The target is dihydroorotate dehydrogenase: MSKLSLIYVTVANLDEAKKIAKFLVTEKKVACANILPGATSIYHWEGKLEETTECVLIAKTKTSLVDDVITVVKKLHSYSCPCIVSLSIDNGNPDFLAWIEKETIKN

The starting nanobody, numbered sequentially along its chain: QVQLVESGGGLVQAGGSLRLSCAASGITFSRVTMAWYRQDPGKQRALVARIKSDGSILYDDSVKGRFTISRDNAKNTVHLQMNSLKPEDTAVYYCNAQGWFPSHEYWGQGTQVTVSS

In silico complex, binder last:
């Protein structure tokens, strides 16, 4: 069983999130992606507390593809420094985990 | 205050060229992604071309080979060279700046480009 990862991305709006997700799935760089609109993002920037609304894009793929996905998402993303991070999938429904491997490109 | 000021729009015959310019002030220009969007009546703004602070560029398929985006970080300007213009390129064109976070998005007032047949 290949090691698997979630990729967590914050995106400015739903249309951009959909374009990124569709490209990744079509190219089989990820098996699937979820888009969650309406995230409230809170952070400090240049000494000020800022609050805004974003979308969260969560993709499921092989760990071996994570670096390629990061590279592709950076190119497609409108932010100059987007949040793109990965989390290991340690366990899960075996049929679903096998499906992730089946639906992603080799190597 | 952040300001983006477009110039260079106007009326041109099909097959002609225009060069759009956008001057940015009140922003750390070297840290933002600059873009040109277009808006047709009744539609949402659509990306035409984008240039990131590291120099990477993205074009909409309809303008590849005809339009060239460039930026001058020393002058805080972004340009769109529009060659081989078609009547379909007629729209209001907007300069856009996007920083690290969504609250760092800024828009210009727009400049009209009209391409006559």
């Amino acid at each position: 069983m290949s090691k698997l990862s979630l990729i967590y991305v914050t995106v400015a709006n739903l249309d951009e999130a959909k374009k990124i997700a569709k490209f990744l799935v079509t190219e089989k760089k990820v098996a699937c992606a979820n888009i969650l609109p309406g995230a409230t993002s809170i952070y400090h920037w240049e000494g000020k507390l800022e609050e805004t609304t974003e979308c969260v894009l969560i993709a499921k793929t092989k760990t071996s593809l994570v670096d390629d996905v990061i590279t592709v998402v950076k190119k497609l993303h409108s932010y100059s420094c987007p949040c793109i991070v990965s989390l290991s999938i340690d366990n899960g429904n075996p049929d679903f985990l096998a499906w992730i491997e089946k639906e992603t490109i080799k190597n | 205050q952040v300001q983006l000021v477009e110039s260079g729009g106007g009326l041109v015959q099909a097959g002609g060229s225009l060069r759009l310019s956008c001057a940015a002030s009140g922003i750390t220009f070297s840290r933002v992604t600059m873009a040109w969007y277009r808006q047709d009546p009744g539609k949402q703004r659509a990306l035409v071309a984008r240039i990131k602070s590291d120099g990477s560029i993205l074009y909409d398929d309809s303008v590849k080979g005809r339009f060239t985006i460039s930026r001058d970080n020393a002058k805080n300007t972004v340009h769109l060279q529009m060659n081989s213009l078609k009547p379909e390129d007629t729209a209001v064109y907007y300069c856009n700046a996007q920083g690290w976070f969504p609250s760092h998005e800024y828009w210009g007032q727009g400049t009209q480009v009209t391409v006559s047949s």

The structures and binding effects described here are predictions rather than measurements, and they may be mistaken.

## Step 1: Gly99 to Val

There is reason to expect that changing the binder's Gly99 to Val, in CDR3, makes binding weaker. Neither version can be placed reliably on the target, so contacts offer no explanation. The starting design remains the parent sequence, the best so far and the basis for the next substitution.

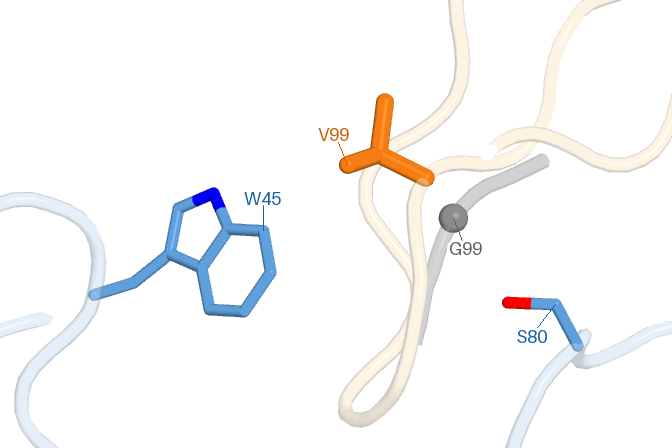
Gly99 to Val, with the old side chain gray, the new one orange, and target Trp45 and Ser80 blue. Throughout, dashed lines are the polar contacts of just the one model drawn; the text follows the consensus of the predictions, so the two can differ.

## Step 2: Pro102 to Lys

Pro102 to Lys, in CDR3, is predicted to strengthen binding and is kept. A credible complex now appears, in which the lysine hydrogen-bonds to the backbone of target Ala12 and Thr53 and rests against Ala12 and Tyr79. Replacing proline probably helps by freeing the loop and supplying a hydrogen-bond donor.

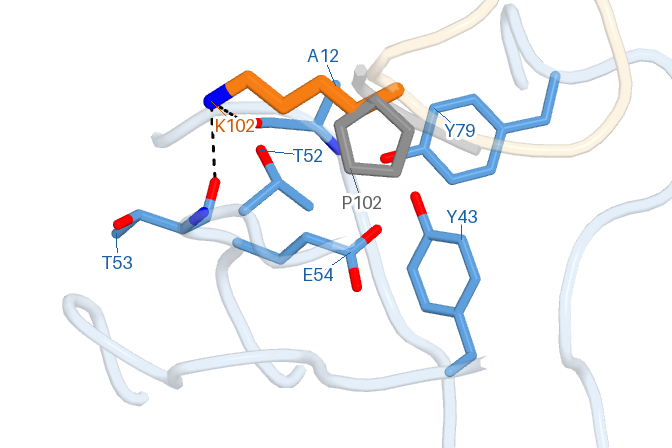
Pro102 to Lys, with target Ala12, Thr53 and Tyr79.

## Step 3: Ser103 to Asn

For Ser103 to Asn, in CDR3, the computed verdict is unfavorable, so serine stays. Its hydrogen bonds to target Tyr43 and Glu50 give way to bonds with Ala12 and Tyr79. Binder Trp100 gains backbone pairing with target Ser80 and Cys81, but the loop loses earlier bonds to Ser80 and Ala12, which may outweigh that gain here.

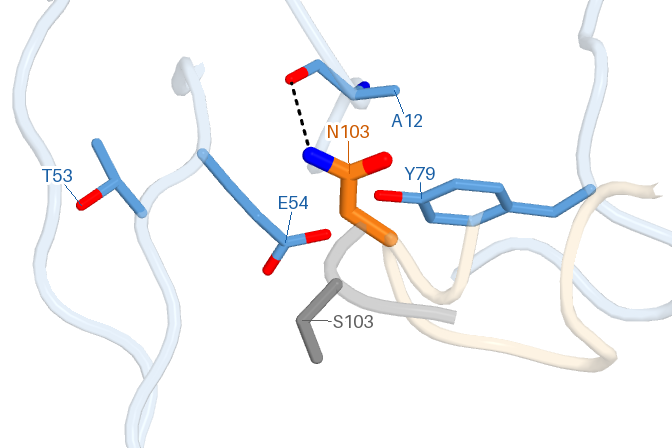
Ser103 to Asn, the old binder overlaid on the new pose, with target Ala12 and Tyr79.

## Step 4: Lys52 to Phe

The Lys52 to Phe variant is predicted to bind far less strongly than the parent sequence and is dropped. This CDR2 lysine hydrogen-bonds to the backbone of target Lys74, His77 and Tyr79. A phenyl ring cannot donate such bonds, which may be why the variant finds no convincing placement.

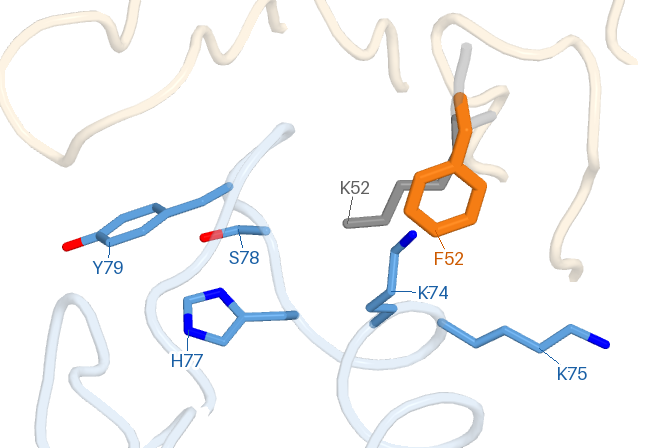
Lys52 to Phe, with target Lys74, His77 and Tyr79.

## Step 5: Phe101 to Ala

We can expect Phe101 to Ala, in CDR3, to make binding weaker, so phenylalanine stays. Its ring lies against target Tyr43 and Trp45. With alanine the binding mode becomes uncertain, plausibly because a methyl group cannot cover this aromatic patch.

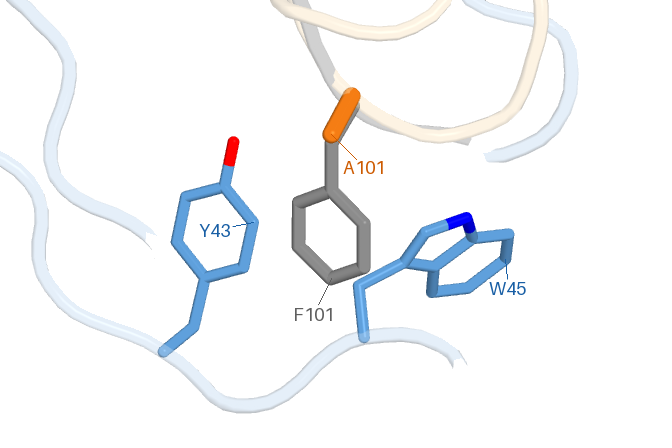
Phe101 to Ala, with target Tyr43 and Trp45.

## Step 6: Gln98 to His

Gln98 to His, in CDR3, leaves predicted binding about unchanged and is not adopted. Glutamine touches target Tyr79, while histidine also reaches Ser78. Elsewhere, binder Leu58 meets target Leu76, and binder Trp100 loses a hydrogen bond to target Ser80. The gains and loss seem to cancel.

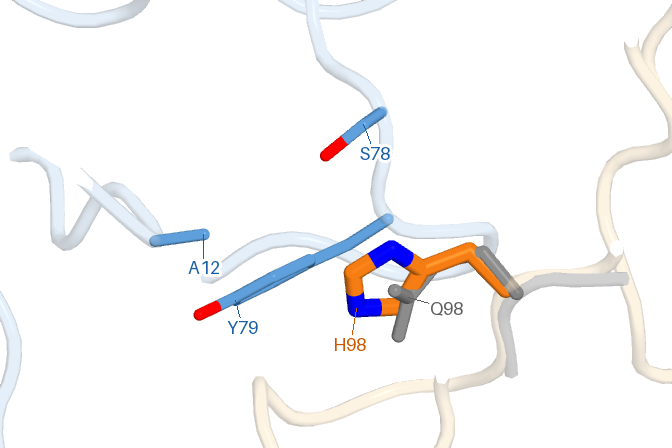
Gln98 to His, with target Ser78 and Tyr79.

## Step 7: Lys102 to Glu

Looking at Lys102 to Glu, the modelled verdict is unfavorable, and lysine stays. The variant has no dependable placement. A carboxylate cannot replace lysine as a donor to the backbone of target Ala12 and Thr53, and nearby target Glu54 may repel it.

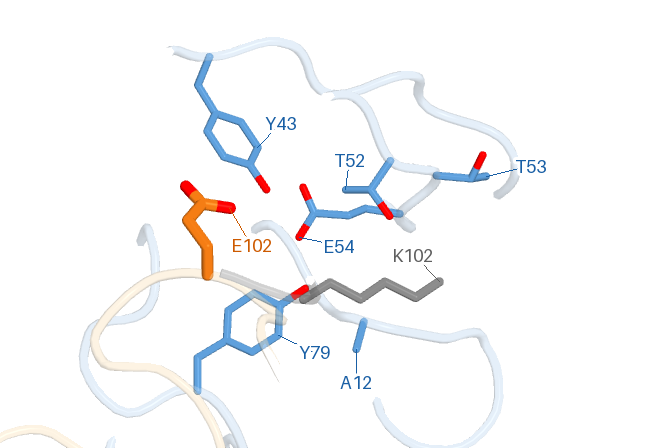
Lys102 to Glu, overlaid on the earlier pose, with target Ala12, Thr53 and Glu54.

## Step 8: Thr33 to Phe, Arg50 to Gln

The variant combining Thr33 to Phe in CDR1 with Arg50 to Gln in CDR2 is expected to bind far less strongly and is discarded. In the parent sequence, threonine hydrogen-bonds to the backbone of target Ser78, while arginine bonds to that of Leu76 and leans on Ser78. The variant cannot be positioned reliably. Added bulk or lost hydrogen bonds could be responsible, and neither substitution can be singled out.

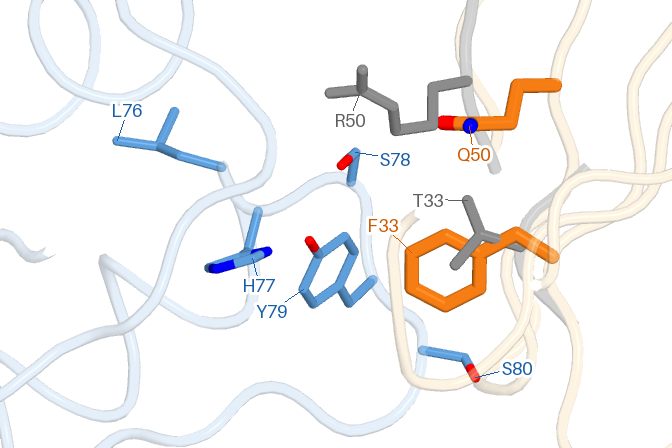
Thr33 to Phe and Arg50 to Gln, with target Leu76 and Ser78.

## Step 9: Lys52 to His

There is reason to expect that Lys52 to His makes binding stronger, and it joins the parent sequence. Histidine preserves the hydrogen bonds to the backbone of target Lys74 and His77, trades Tyr79 for Lys75, and nestles against Lys75 instead of Lys74. Comparison with phenylalanine suggests that a ring suits this site if it can donate hydrogen bonds.

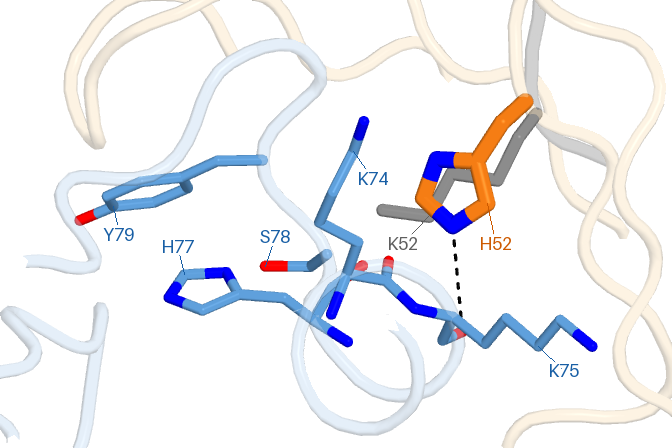
Lys52 to His, with target Lys74, Lys75 and His77.

## Step 10: Val32 to Ile, Arg50 to Lys

Together, Val32 to Ile and Arg50 to Lys greatly weaken predicted binding, and neither is kept. No trustworthy complex emerges. The CDR1 valine only grazes target Ser80, whereas arginine bonds to the backbone of target Leu76. Lysine's shorter reach is therefore a reasonable suspect, though the pair does not isolate it.

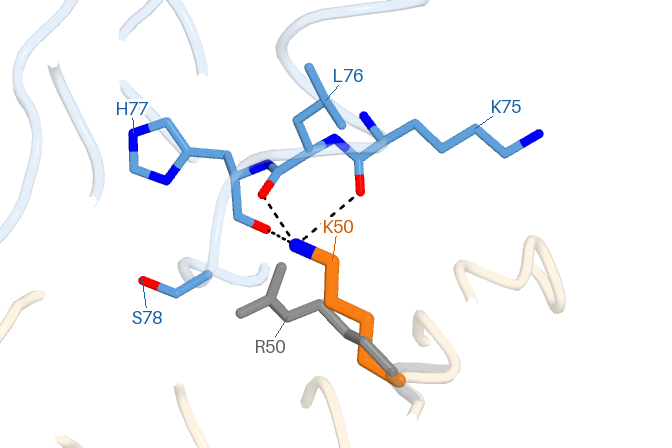
Arg50 to Lys, with target Leu76 and Ser78.

## Step 11: His104 to Arg

For His104 to Arg, in CDR3, the predicted verdict is strongly unfavorable, so histidine stays. It sits against target Trp45 and hydrogen-bonds to Glu50. Arginine could in principle do both, yet this variant has no clear binding mode, and the contacts do not explain why.

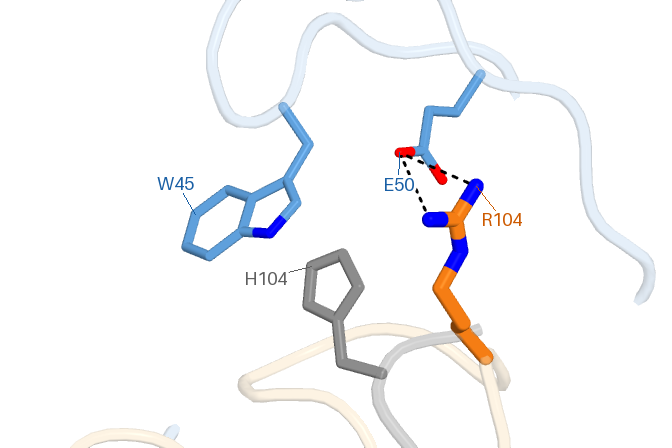
His104 to Arg, with target Trp45 and Glu50.

## Step 12: Arg50 to Thr, His52 to Asp

With Arg50 to Thr and His52 to Asp, the binder is computed to bind far less strongly than the parent sequence, and both are rejected. The old side chains hydrogen-bond along the target backbone from Lys74 to His77, whereas the variant's placement is unresolved. Threonine may be too short, aspartate may repel the carbonyl oxygens, or both.

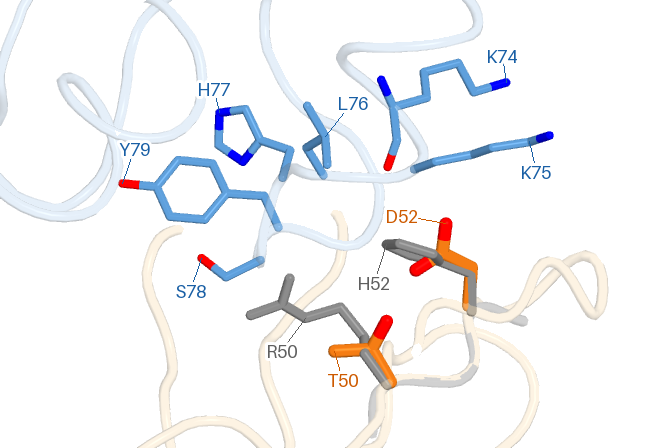
Arg50 to Thr and His52 to Asp, overlaid on the earlier pose, with target Lys74 through Tyr79.

## Step 13: Gly99 to Glu, Phe101 to Met

We can expect Gly99 to Glu with Phe101 to Met to make binding much weaker, so the pair is dropped. Glycine's backbone bonds to target Ser80, while glutamate merely brushes Trp45 and Tyr79. Methionine retains little of phenylalanine's aromatic contact, and binder Lys102 loses its bond to target Thr53. Either substitution could contribute, since changing each position alone also weakens predicted binding.

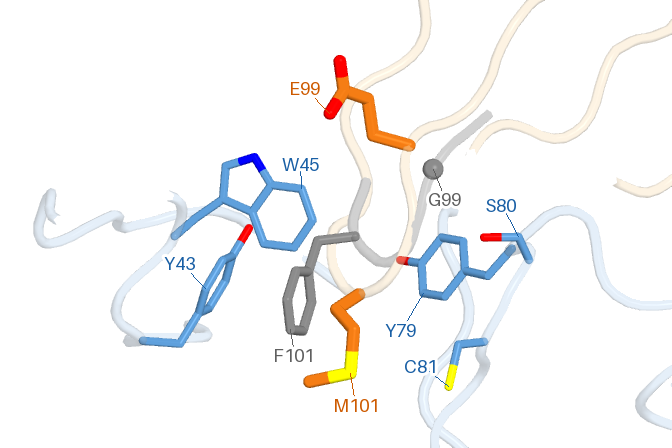
Gly99 to Glu and Phe101 to Met, with target Tyr43, Trp45, Tyr79 and Ser80.

## Step 14: Val32 to His, Ser103 to Asn

Val32 to His with Ser103 to Asn strengthens modelled binding, and both carry forward. Position 32 still only skims target Ser80. Asparagine gives up serine's bonds to target Tyr43 and Glu50, instead engaging the backbone of Ala12 and Thr53, while its own backbone bonds to Thr52 and Tyr79. Unlike in step 3, binder His32 and His52 are present, so asparagine's value may depend on its surroundings, or His32 may supply the gain.

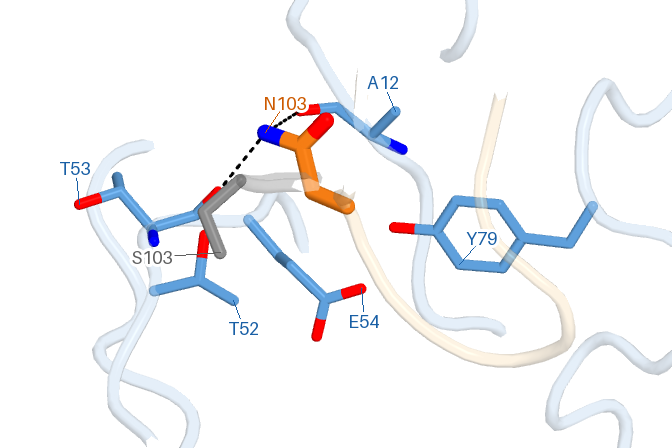
Ser103 to Asn, the old binder overlaid on the new pose, with target Ala12, Thr52, Thr53 and Tyr79.

## Step 15: His104 to Arg

Looking again at His104 to Arg, the computed verdict is favorable, and it is kept. Histidine here only hydrogen-bonds to target Glu50, whereas arginine forms a salt bridge with it and lies against Trp45. Binder Lys102 also gains contact with target Ser41 and a salt bridge to Glu54. Only His32 and Asn103 distinguish this binder from that of step 11, so they presumably seat the loop in a way that accommodates arginine.

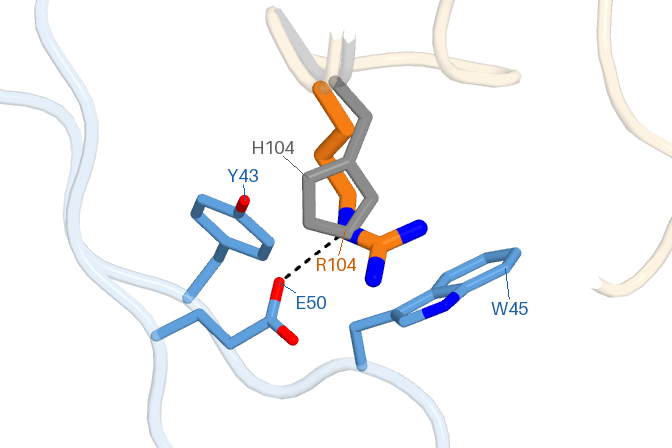
His104 to Arg, with target Tyr43, Trp45 and Glu50.

## Step 16: Arg31 to Lys

The Arg31 to Lys variant, altered in CDR1, is predicted to bind more strongly than the parent sequence and replaces it. Both side chains rest on target Trp45, and binder Leu58 loses contact with target Lys75 and Leu76. These contacts do not account for the gain.

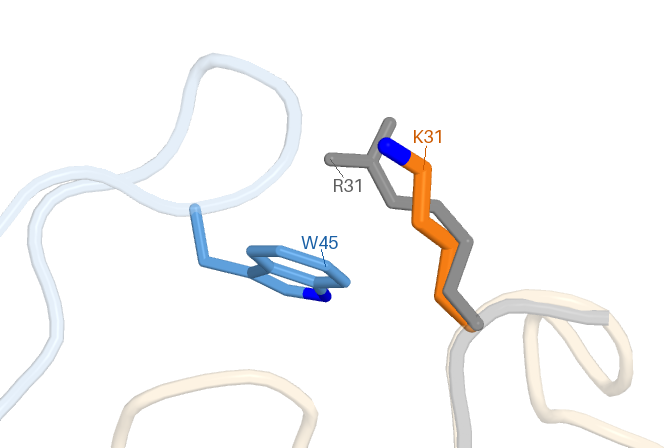
Arg31 to Lys, with target Trp45.

## What this target wants

The best design carries Lys31, His32, His52, Lys102, Asn103 and Arg104. It has a confidently modelled interface and is predicted to bind far better than the start.

Its sequence is: QVQLVESGGGLVQAGGSLRLSCAASGITFSKHTMAWYRQDPGKQRALVARIHSDGSILYDDSVKGRFTISRDNAKNTVHLQMNSLKPEDTAVYYCNAQGWFKNREYWGQGTQVTVSS

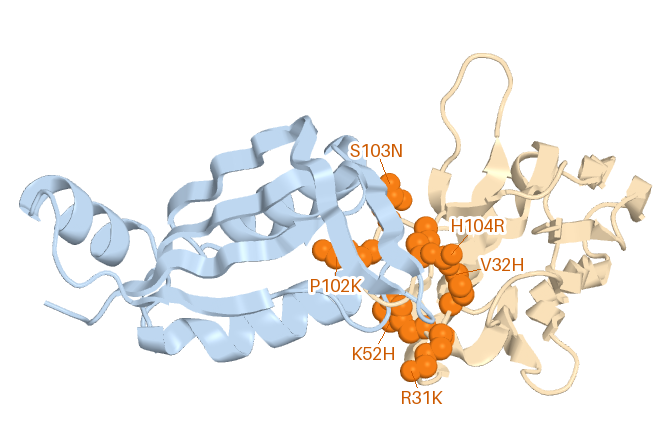
The final complex, with the target pale blue, the binder pale orange and the substituted side chains as orange spheres.

The predictions favor a CDR3 that combines aromatic contact with backbone hydrogen bonds. Beside a small Gly99, binder Trp100 pairs with the backbone of target Ser80 and Cys81, and binder Phe101 covers target Tyr43 and Trp45. Positive side chains at binder positions 102 and 104 meet target Glu54 and Glu50, although the binder's Arg104 is favored only alongside His32 and Asn103.

In the other loops, the predictions favor hydrogen-bond donors, with binder Thr33, Arg50 and His52 gripping the target backbone from Leu76 to Ser80. Lysine is preferred to arginine at binder position 31, against target Trp45.

On the binder, they argue against enlarging Gly99, trimming Phe101, placing an acid at 102 or a nonpolar ring at 52. Replacing Arg50 also looks risky, though it is only ever changed together with another residue.